The starting design is a 66-residue helical minibinder that sits against a bacterial helix-turn-helix protein, mainly through its first and fourth helices.

Target sequence: MADRSPSARTPPAKPARRAPNNVQRLREEQLLTKAELARKAGVSPLTVTRIEHGLECRVDTKRKIILALGLTPSDRRKVFGPSPGGRLS

Starting design: QDIIERYEDRMEHEMDEREHRRIFEEFLRELRRRDGRRYREMMREVERTGDWLDAFVRLYIRWMAQ

Here is the predicted structure of the unmutated complex.
């Protein structure tokens, strides 16, 4: 069995798949550390750190974060939507 | 599945900060055995940031973008 594949050109570095959100801003407005938010939400500090870097998280994790910030699920876009300033980070 | 993905999954499901650190130490031992280049990259990032959890997430993002 022989397999001959031409070498592929390496493209430029691809951006990581991240979706900006407002978790860090809202957390800091409440003067909470990442560990404090994590405890309130019932998630690990890793989970908070990931979310603040814009990585995807499960819907149930989003709900936990929203509630820990003192908001309701109807505020999901306030937390996981674009910033009021309209600039993506 | 990449080594860092497996350990990220384990940490995501762990609430206890002491267990978090224990999982990270296990990750470093496995990484050192299987990918010395990435191990050294991780250790440099931990030193640079002074925050192993932030370093872990930053390199997770970097490595998964490759």
């Amino acid at each position: 069995m022989a397999d001959r594949s031409p070498s592929a050109r390496t493209p430029p570095a691809k951006p990581a798949r991240r979706a900006p959100n407002n978790v860090q801003r809202l957390r800091e407005e409440q003067l909470l550390t990442k560990a404090e938010l994590a405890r309130k939400a019932g998630v690990s500090p890793l989970t908070v750190t990931r979310i603040e870097h814009g990585l995807e998280c499960r819907v149930d994790t989003k709900r936990k974060i929203i509630l820990a910030l003192g908001l309701t699920p109807s505020d999901r876009r306030k937390v996981f939507g674009p910033s009021p300033g309209g600039r993506l980070s | 599945q990449d080594i860092i993905e497996r350990y990220e999954d384990r940490m995501e499901h762990e609430m206890d900060e002491r267990e978090h650190r224990r999982i990270f130490e296990e990750f470093l031992r496995e990484l050192r055995r299987r990918d010395g280049r990435r191990y050294r990259e991780m250790m440099r990032e931990v030193e640079r940031t002074g925050d192993w959890l932030d370093a872990f997430v930053r390199l997770y993002i970097r490595w998964m973008a490759q």

On binder helix 4, L53 rests on target P45 and L46, V57 on target T49, R50 and H53, and I61 on target R18, H53 and L55. Binder D54 hydrogen-bonds to target H53, binder R58 lies against the same histidine, and binder Y60 meets target L55. From helix 1, E8 and E12 form salt bridges with target R50. Binder M11 and H20 both contact target L46, while M15, in the loop between them, covers target V43. All structures and outcomes described here are computed predictions, not laboratory measurements. Mutations always refer to the binder, and the starting design serves as the first lead.

Taken alone, the V57A/Y60E mutant is predicted to bind less tightly than the current lead. V57 spans target T49, R50 and H53, and Y60 leans on target L55, but the mutant cannot be placed reliably enough to show new contacts. Alanine probably leaves a gap, and glutamate brings a charge beside a leucine. Either could be responsible, and neither is kept.

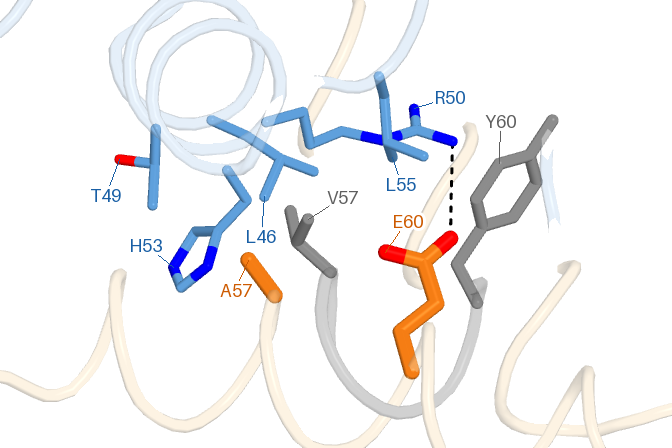
V57A/Y60E near target L46, T49, R50, H53 and L55, with old side chains in gray, new ones in orange and target residues in blue. Throughout, dashed lines are the polar contacts of just the one model drawn; the text counts only contacts that most of the models share.

For M11Y versus the current lead, the modelled binding is weaker. Tyrosine lies against target L46 just as methionine does, so the contacts alone do not explain the decline. A rigid ring with a polar hydroxyl may fit around this leucine less comfortably than a flexible nonpolar chain. The lead keeps its methionine.

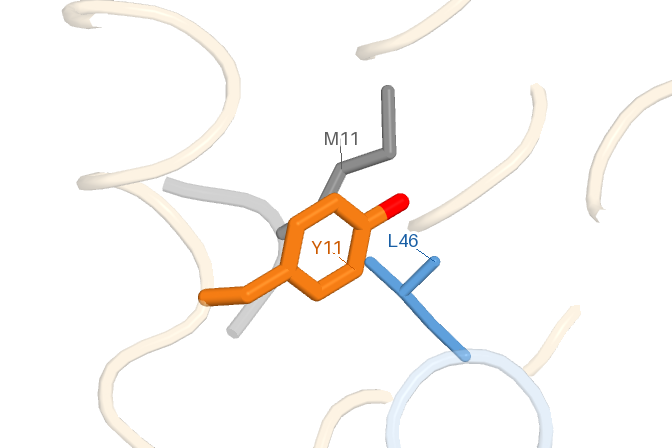
M11Y beside target L46, with the old binder laid onto the new pose.

On assessment, D54L/R58P is predicted to underperform the current lead by a wide margin. Both original residues engage target H53, D54 by a hydrogen bond and R58 by packing, whereas the mutant has no dependable pose. Leucine cannot make the side-chain hydrogen bond, and proline is likely to distort helix 4, which carries much of the interface. The two effects cannot be separated, and both mutations are discarded.

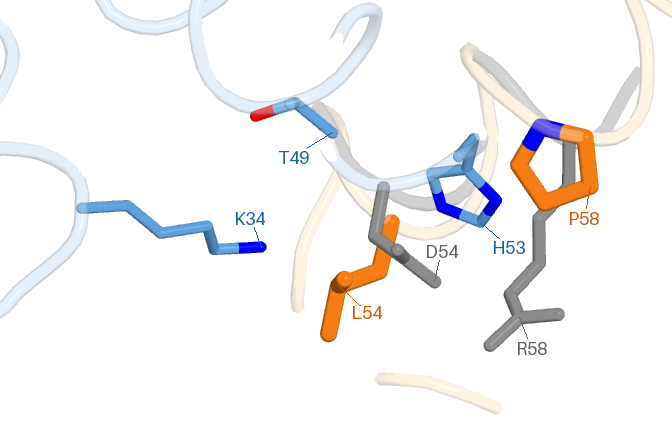
D54L/R58P laid onto the earlier design's pose, near target K34, T49 and H53.

According to the prediction, L53V/R58M makes the binder worse at holding the target. In the lead, L53 covers target P45 and L46 and R58 lies against target H53; where their replacements sit is uncertain. Valine is shorter than leucine and less suited to a helix, while methionine removes a surface charge. Either change might contribute, and the lead stands.

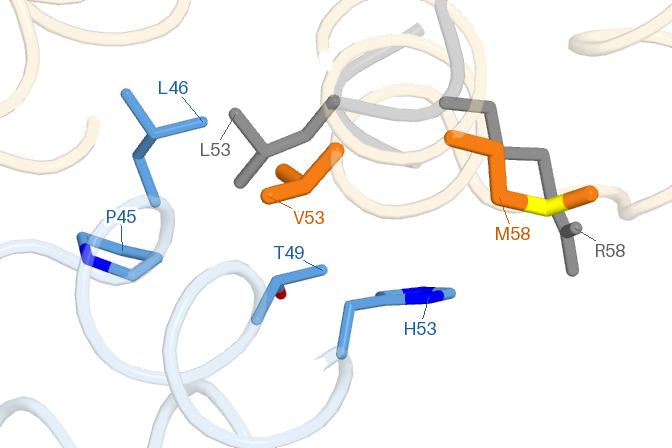
L53V/R58M with target P45, L46, T49 and H53.

By the model's reckoning, I61V is about as good a binder as the current lead. Isoleucine reaches target R18, H53 and L55, but the smaller valine retains only L55, and binder Y60 loses its own contact with that leucine. Elsewhere, binder E17 gains packing against target A35 and a salt bridge to target R39. These gains may offset the losses, and the mutation is not adopted.

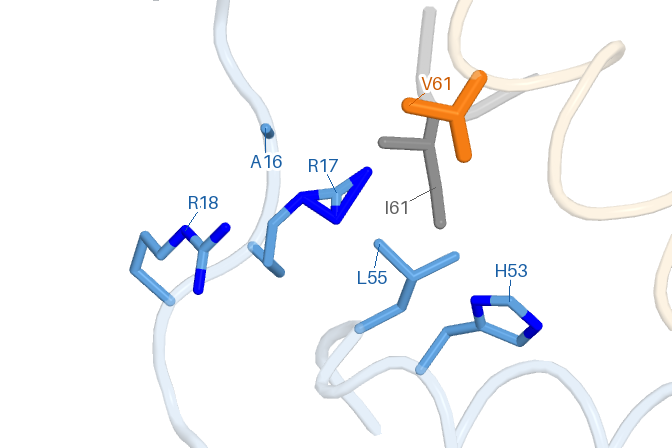
I61V with target A16, R17, R18, H53 and L55.

On its own, E12D is expected to bind about as tightly as the current lead. Aspartate is one methylene shorter than glutamate, yet it preserves the salt bridge from helix 1 to target R50. The long, flexible arginine can presumably accommodate either reach. The lead retains E12.

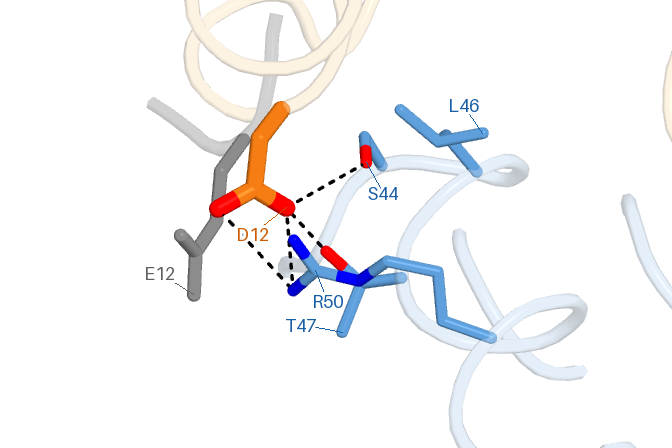
E12D with target S44, L46, T47 and R50.

Set against the current lead, E14Q/L53S has far weaker predicted binding. Loop residue E14 only grazes target S44, while L53 sits against target P45 and L46, and the mutant yields no trustworthy arrangement. Placing a small polar serine on that nonpolar patch seems the likelier cause, although E14Q is not tested separately. Neither mutation is carried forward.

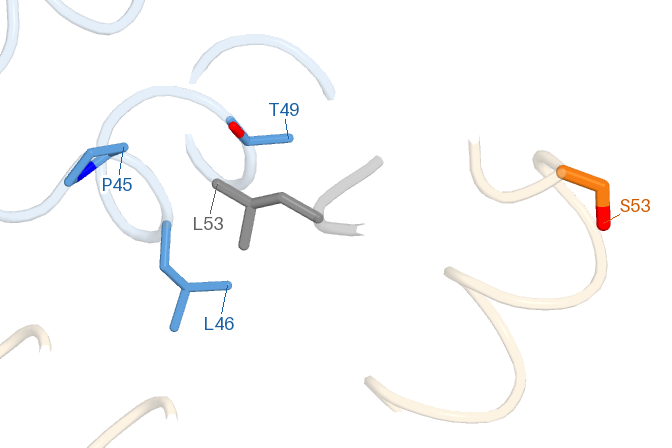
L53S laid onto the earlier design's pose, near target P45, L46 and T49.

When E19R is assessed, the binder is predicted to outperform the current lead. Neither glutamate nor arginine at this helix 2 position makes a lasting contact with the target, but binder E12 gains a backbone hydrogen bond to target S44. The benefit therefore appears indirect: reversing a charge in an acidic stretch of the binder may help settle the neighbouring loop. This mutant becomes the current lead.

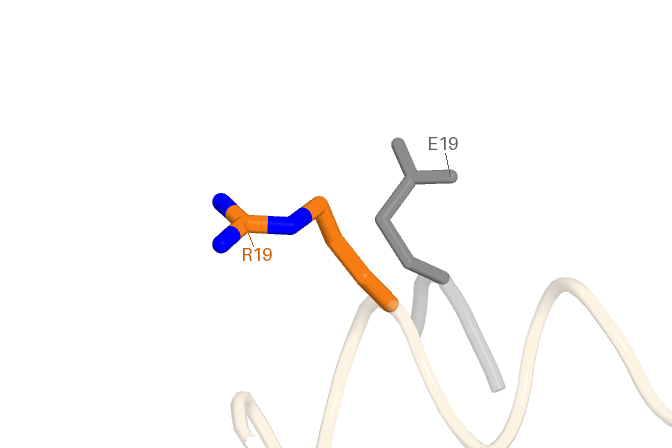
E19R, with no target residue close enough to be drawn.

The prediction indicates that M11L/R58K makes the binder better at holding the target. Leucine takes over methionine's contact with target L46, lysine only brushes the target H53 on which arginine rested, and binder E17 comes to lie against target A35. A compact aliphatic side chain may suit target L46, which would agree with the poorer result for tyrosine, but the credit cannot be divided between the mutations. Both join E19R in the current lead.

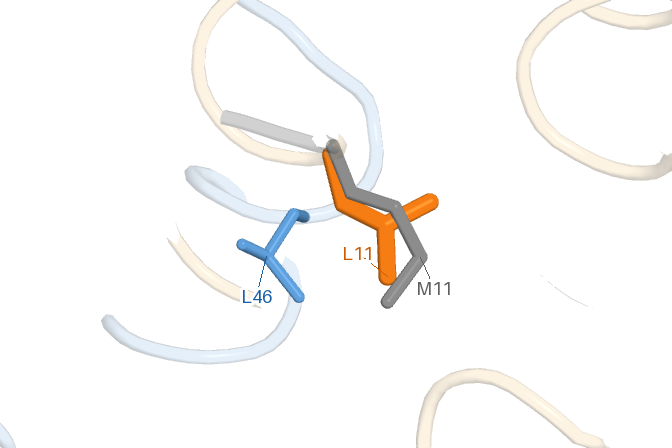
M11L beside target L46, with the old binder laid onto the new pose.

In the model's estimate, E12H/E14S is a weaker binder than the current lead. The backbone hydrogen bond from binder E12 to target S44 is lost, and histidine merely skims target S44, L46 and T47. However, the new S14 forms a backbone hydrogen bond to target S44, where E14 only grazed target S44 and P45, and binder L11 gains one too. The contacts thus offer no clear explanation, though removing acidic residues near a basic target may matter. The pair is dropped.

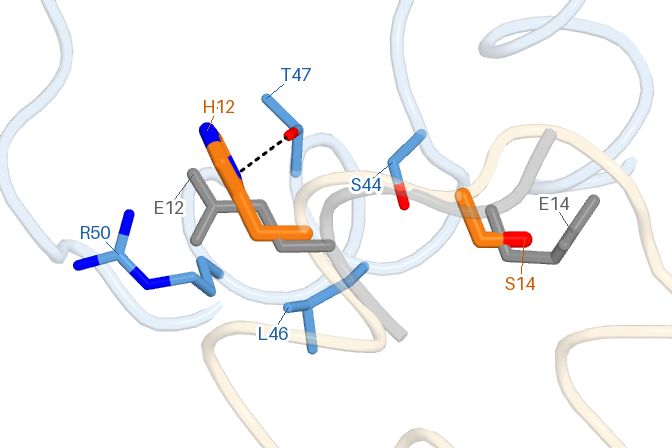
E12H/E14S with target S44, L46, T47 and R50.

Taken as a pair, H20D/D54K is predicted to bind far less tightly than the current lead. H20, on helix 2, rests against target P45 and L46, and D54 hydrogen-bonds to target H53; the mutant cannot be positioned with confidence. Aspartate would put a charge against a nonpolar patch, and lysine would replace a hydrogen-bond acceptor with a positive group near target K34. Both are plausible liabilities, and neither is retained.

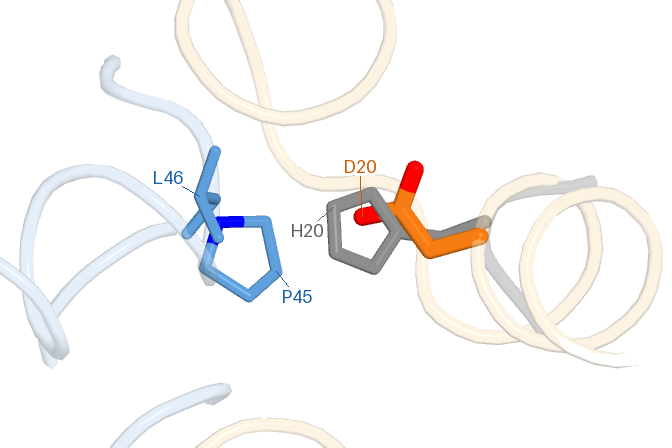
H20D laid onto the earlier design's pose, beside target P45 and L46.

Comparing Q1M/I61M with the current lead gives weaker computed binding. The binder's first residue has no persistent target contact in either form. M61 meets target R18, H53 and L55 just as isoleucine does, and binder K58 now settles against target H53, so lost contacts do not account for the result. Methionine's greater flexibility may be a cost at position 61. The lead is unchanged.

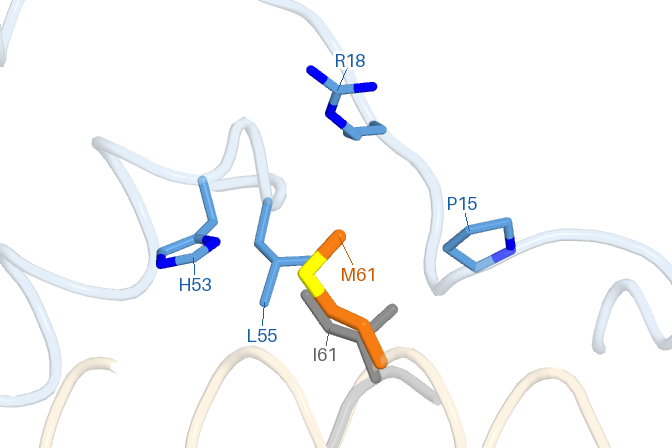
I61M with target P15, R18, H53 and L55.

Evaluated next, D51Y/L53I falls far short of the current lead in the prediction. D51, in the loop before helix 4, forms a salt bridge with target K34, whereas tyrosine makes only glancing contact with target K34 and T49. I53 keeps leucine's contacts with target P45, L46 and T49. Binder D54 picks up the bridge to target K34 and binder K58 meets target H53, but binder E17 leaves target A35. The missing carboxylate, a poorer fit of β-branched isoleucine, or both may be responsible, and the pair is rejected.

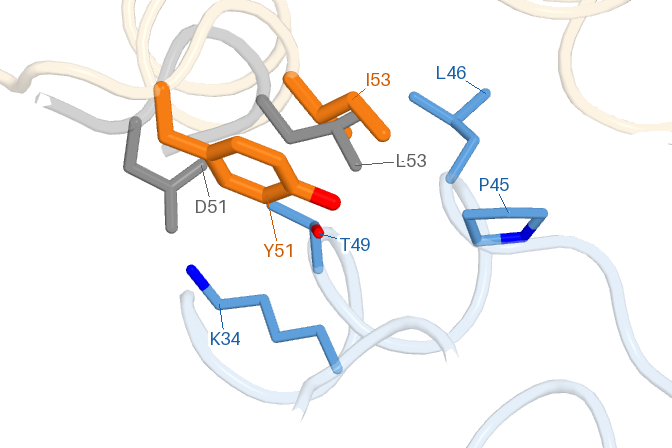
D51Y/L53I with target K34, P45, L46 and T49.

As modelled, M64W makes the binder much worse at holding the target. M64, near the end of helix 4, has no stable target contact, while tryptophan reaches target P11 and P12, and binder K58 closes on target H53. The added contacts do not explain so large a decline. One possibility is that the bulky ring engages a proline-rich, probably mobile segment that is costly to hold in place. Methionine stays.

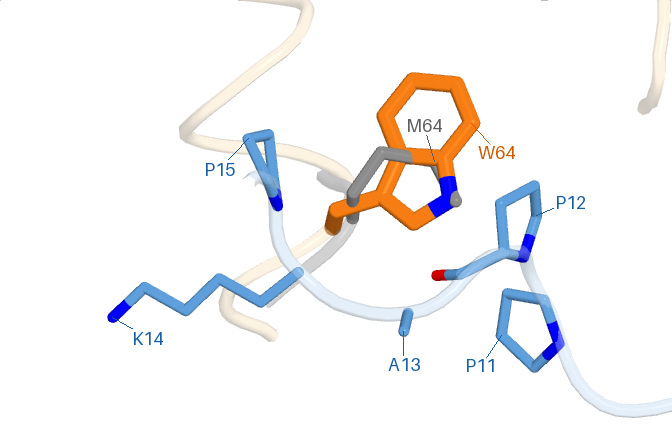
M64W with target P11, P12, A13, K14 and P15.

By the model's reckoning, E8S is a stronger binder than the current lead. On helix 1, E8 lies against target L46 and forms a salt bridge with target R50, whereas serine scarcely reaches either. No new contact accounts for the gain. An exposed salt bridge can be worth little, and removing a carboxylate from beside the nonpolar target L46 may more than repay its loss. E8S enters the current lead.

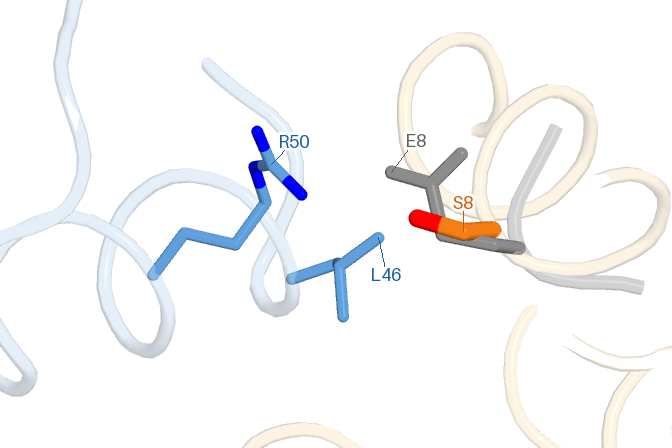
E8S with target L46 and R50.

Taken together, H20S/A65M is predicted to bind more tightly than the current lead. H20 covers target P45 and L46, while serine retains only a light touch on the proline. In the binder's C-terminal loop, A65 makes no consistent contact, but methionine extends onto target A16 and L55. This new nonpolar packing may outweigh what is given up at position 20, although neither mutation is tested alone. Both are carried forward.

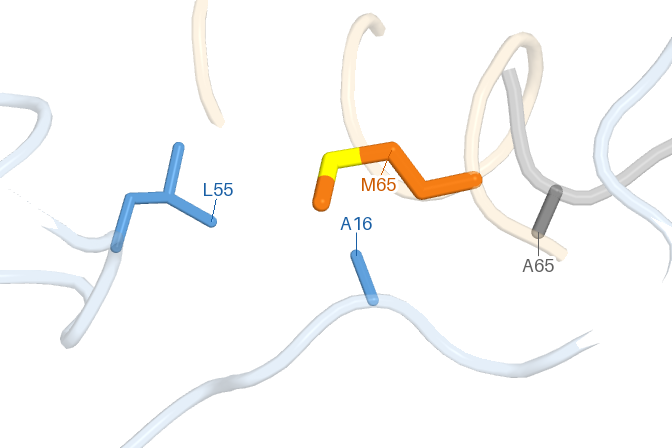
A65M beside target A16 and L55, with the old binder laid onto the new pose.

For S8P/E17Q versus the current lead, the modelled binding is far weaker. S8 grazes target L46 and R50, and proline grazes only the leucine. On helix 2, glutamine keeps the contact that E17 makes with target A35, but the distant binder M65 loses target L55. Proline may disrupt helix 1 and shift how the binder sits, though the lost charge at position 17 could also contribute. Neither mutation is kept.

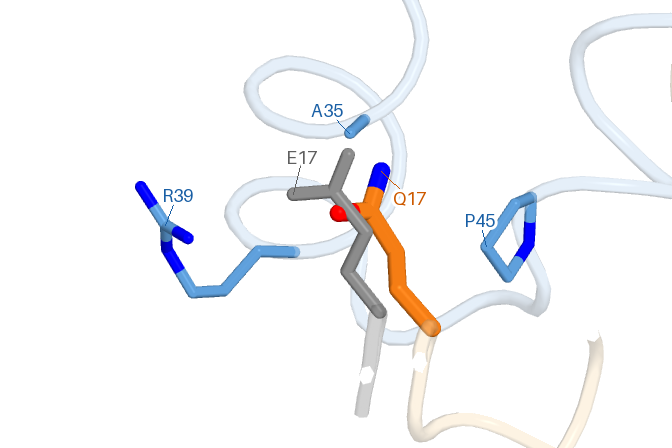
E17Q with target A35, R39 and P45.

The best design overall carries E8S/M11L/E19R/H20S/R58K/A65M. It is predicted to be a far better binder than the starting design, and its interface is modelled with confidence.

Final design: QDIIERYSDRLEHEMDERRSRRIFEEFLRELRRRDGRRYREMMREVERTGDWLDAFVKLYIRWMMQ

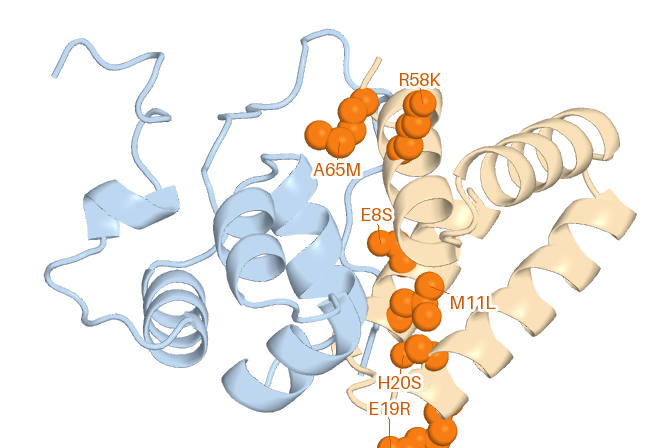
The whole final complex, with the target in pale blue, the binder in pale orange and side chains that differ from the start as orange spheres.

Against this target, the predictions favor a nonpolar face on an unbroken helix 4. Binder L53 covers target P45, L46 and T49, binder V57 spans target T49, R50 and H53, and binder I61 meets target R18, H53 and L55. Every mutant that replaces L53 or V57 fares worse, though each carries a second mutation, while valine is tolerated at position 61. Binder L11 and F56 add hydrophobic cover for target L46, with an aliphatic chain preferred over tyrosine at position 11. Methionines extend the interface, M15 to target V43 and S44, and M65 to target A16 and L55.

Around this face, the favored design keeps acidic side chains: D51 pairs with target K34, D54 hydrogen-bonds to target H53, E17 rests on target A35, and E12 has a backbone hydrogen bond with target S44. Serine is preferred to glutamate at binder position 8, and arginine to glutamate at position 19. The predictions argue against tryptophan at binder position 64 and, on the less certain evidence of paired mutations, against proline within the helices and against charged or small polar replacements in the nonpolar face of helix 4. They do not reward contact for its own sake, since an added contact can accompany a large loss and a surrendered salt bridge a gain.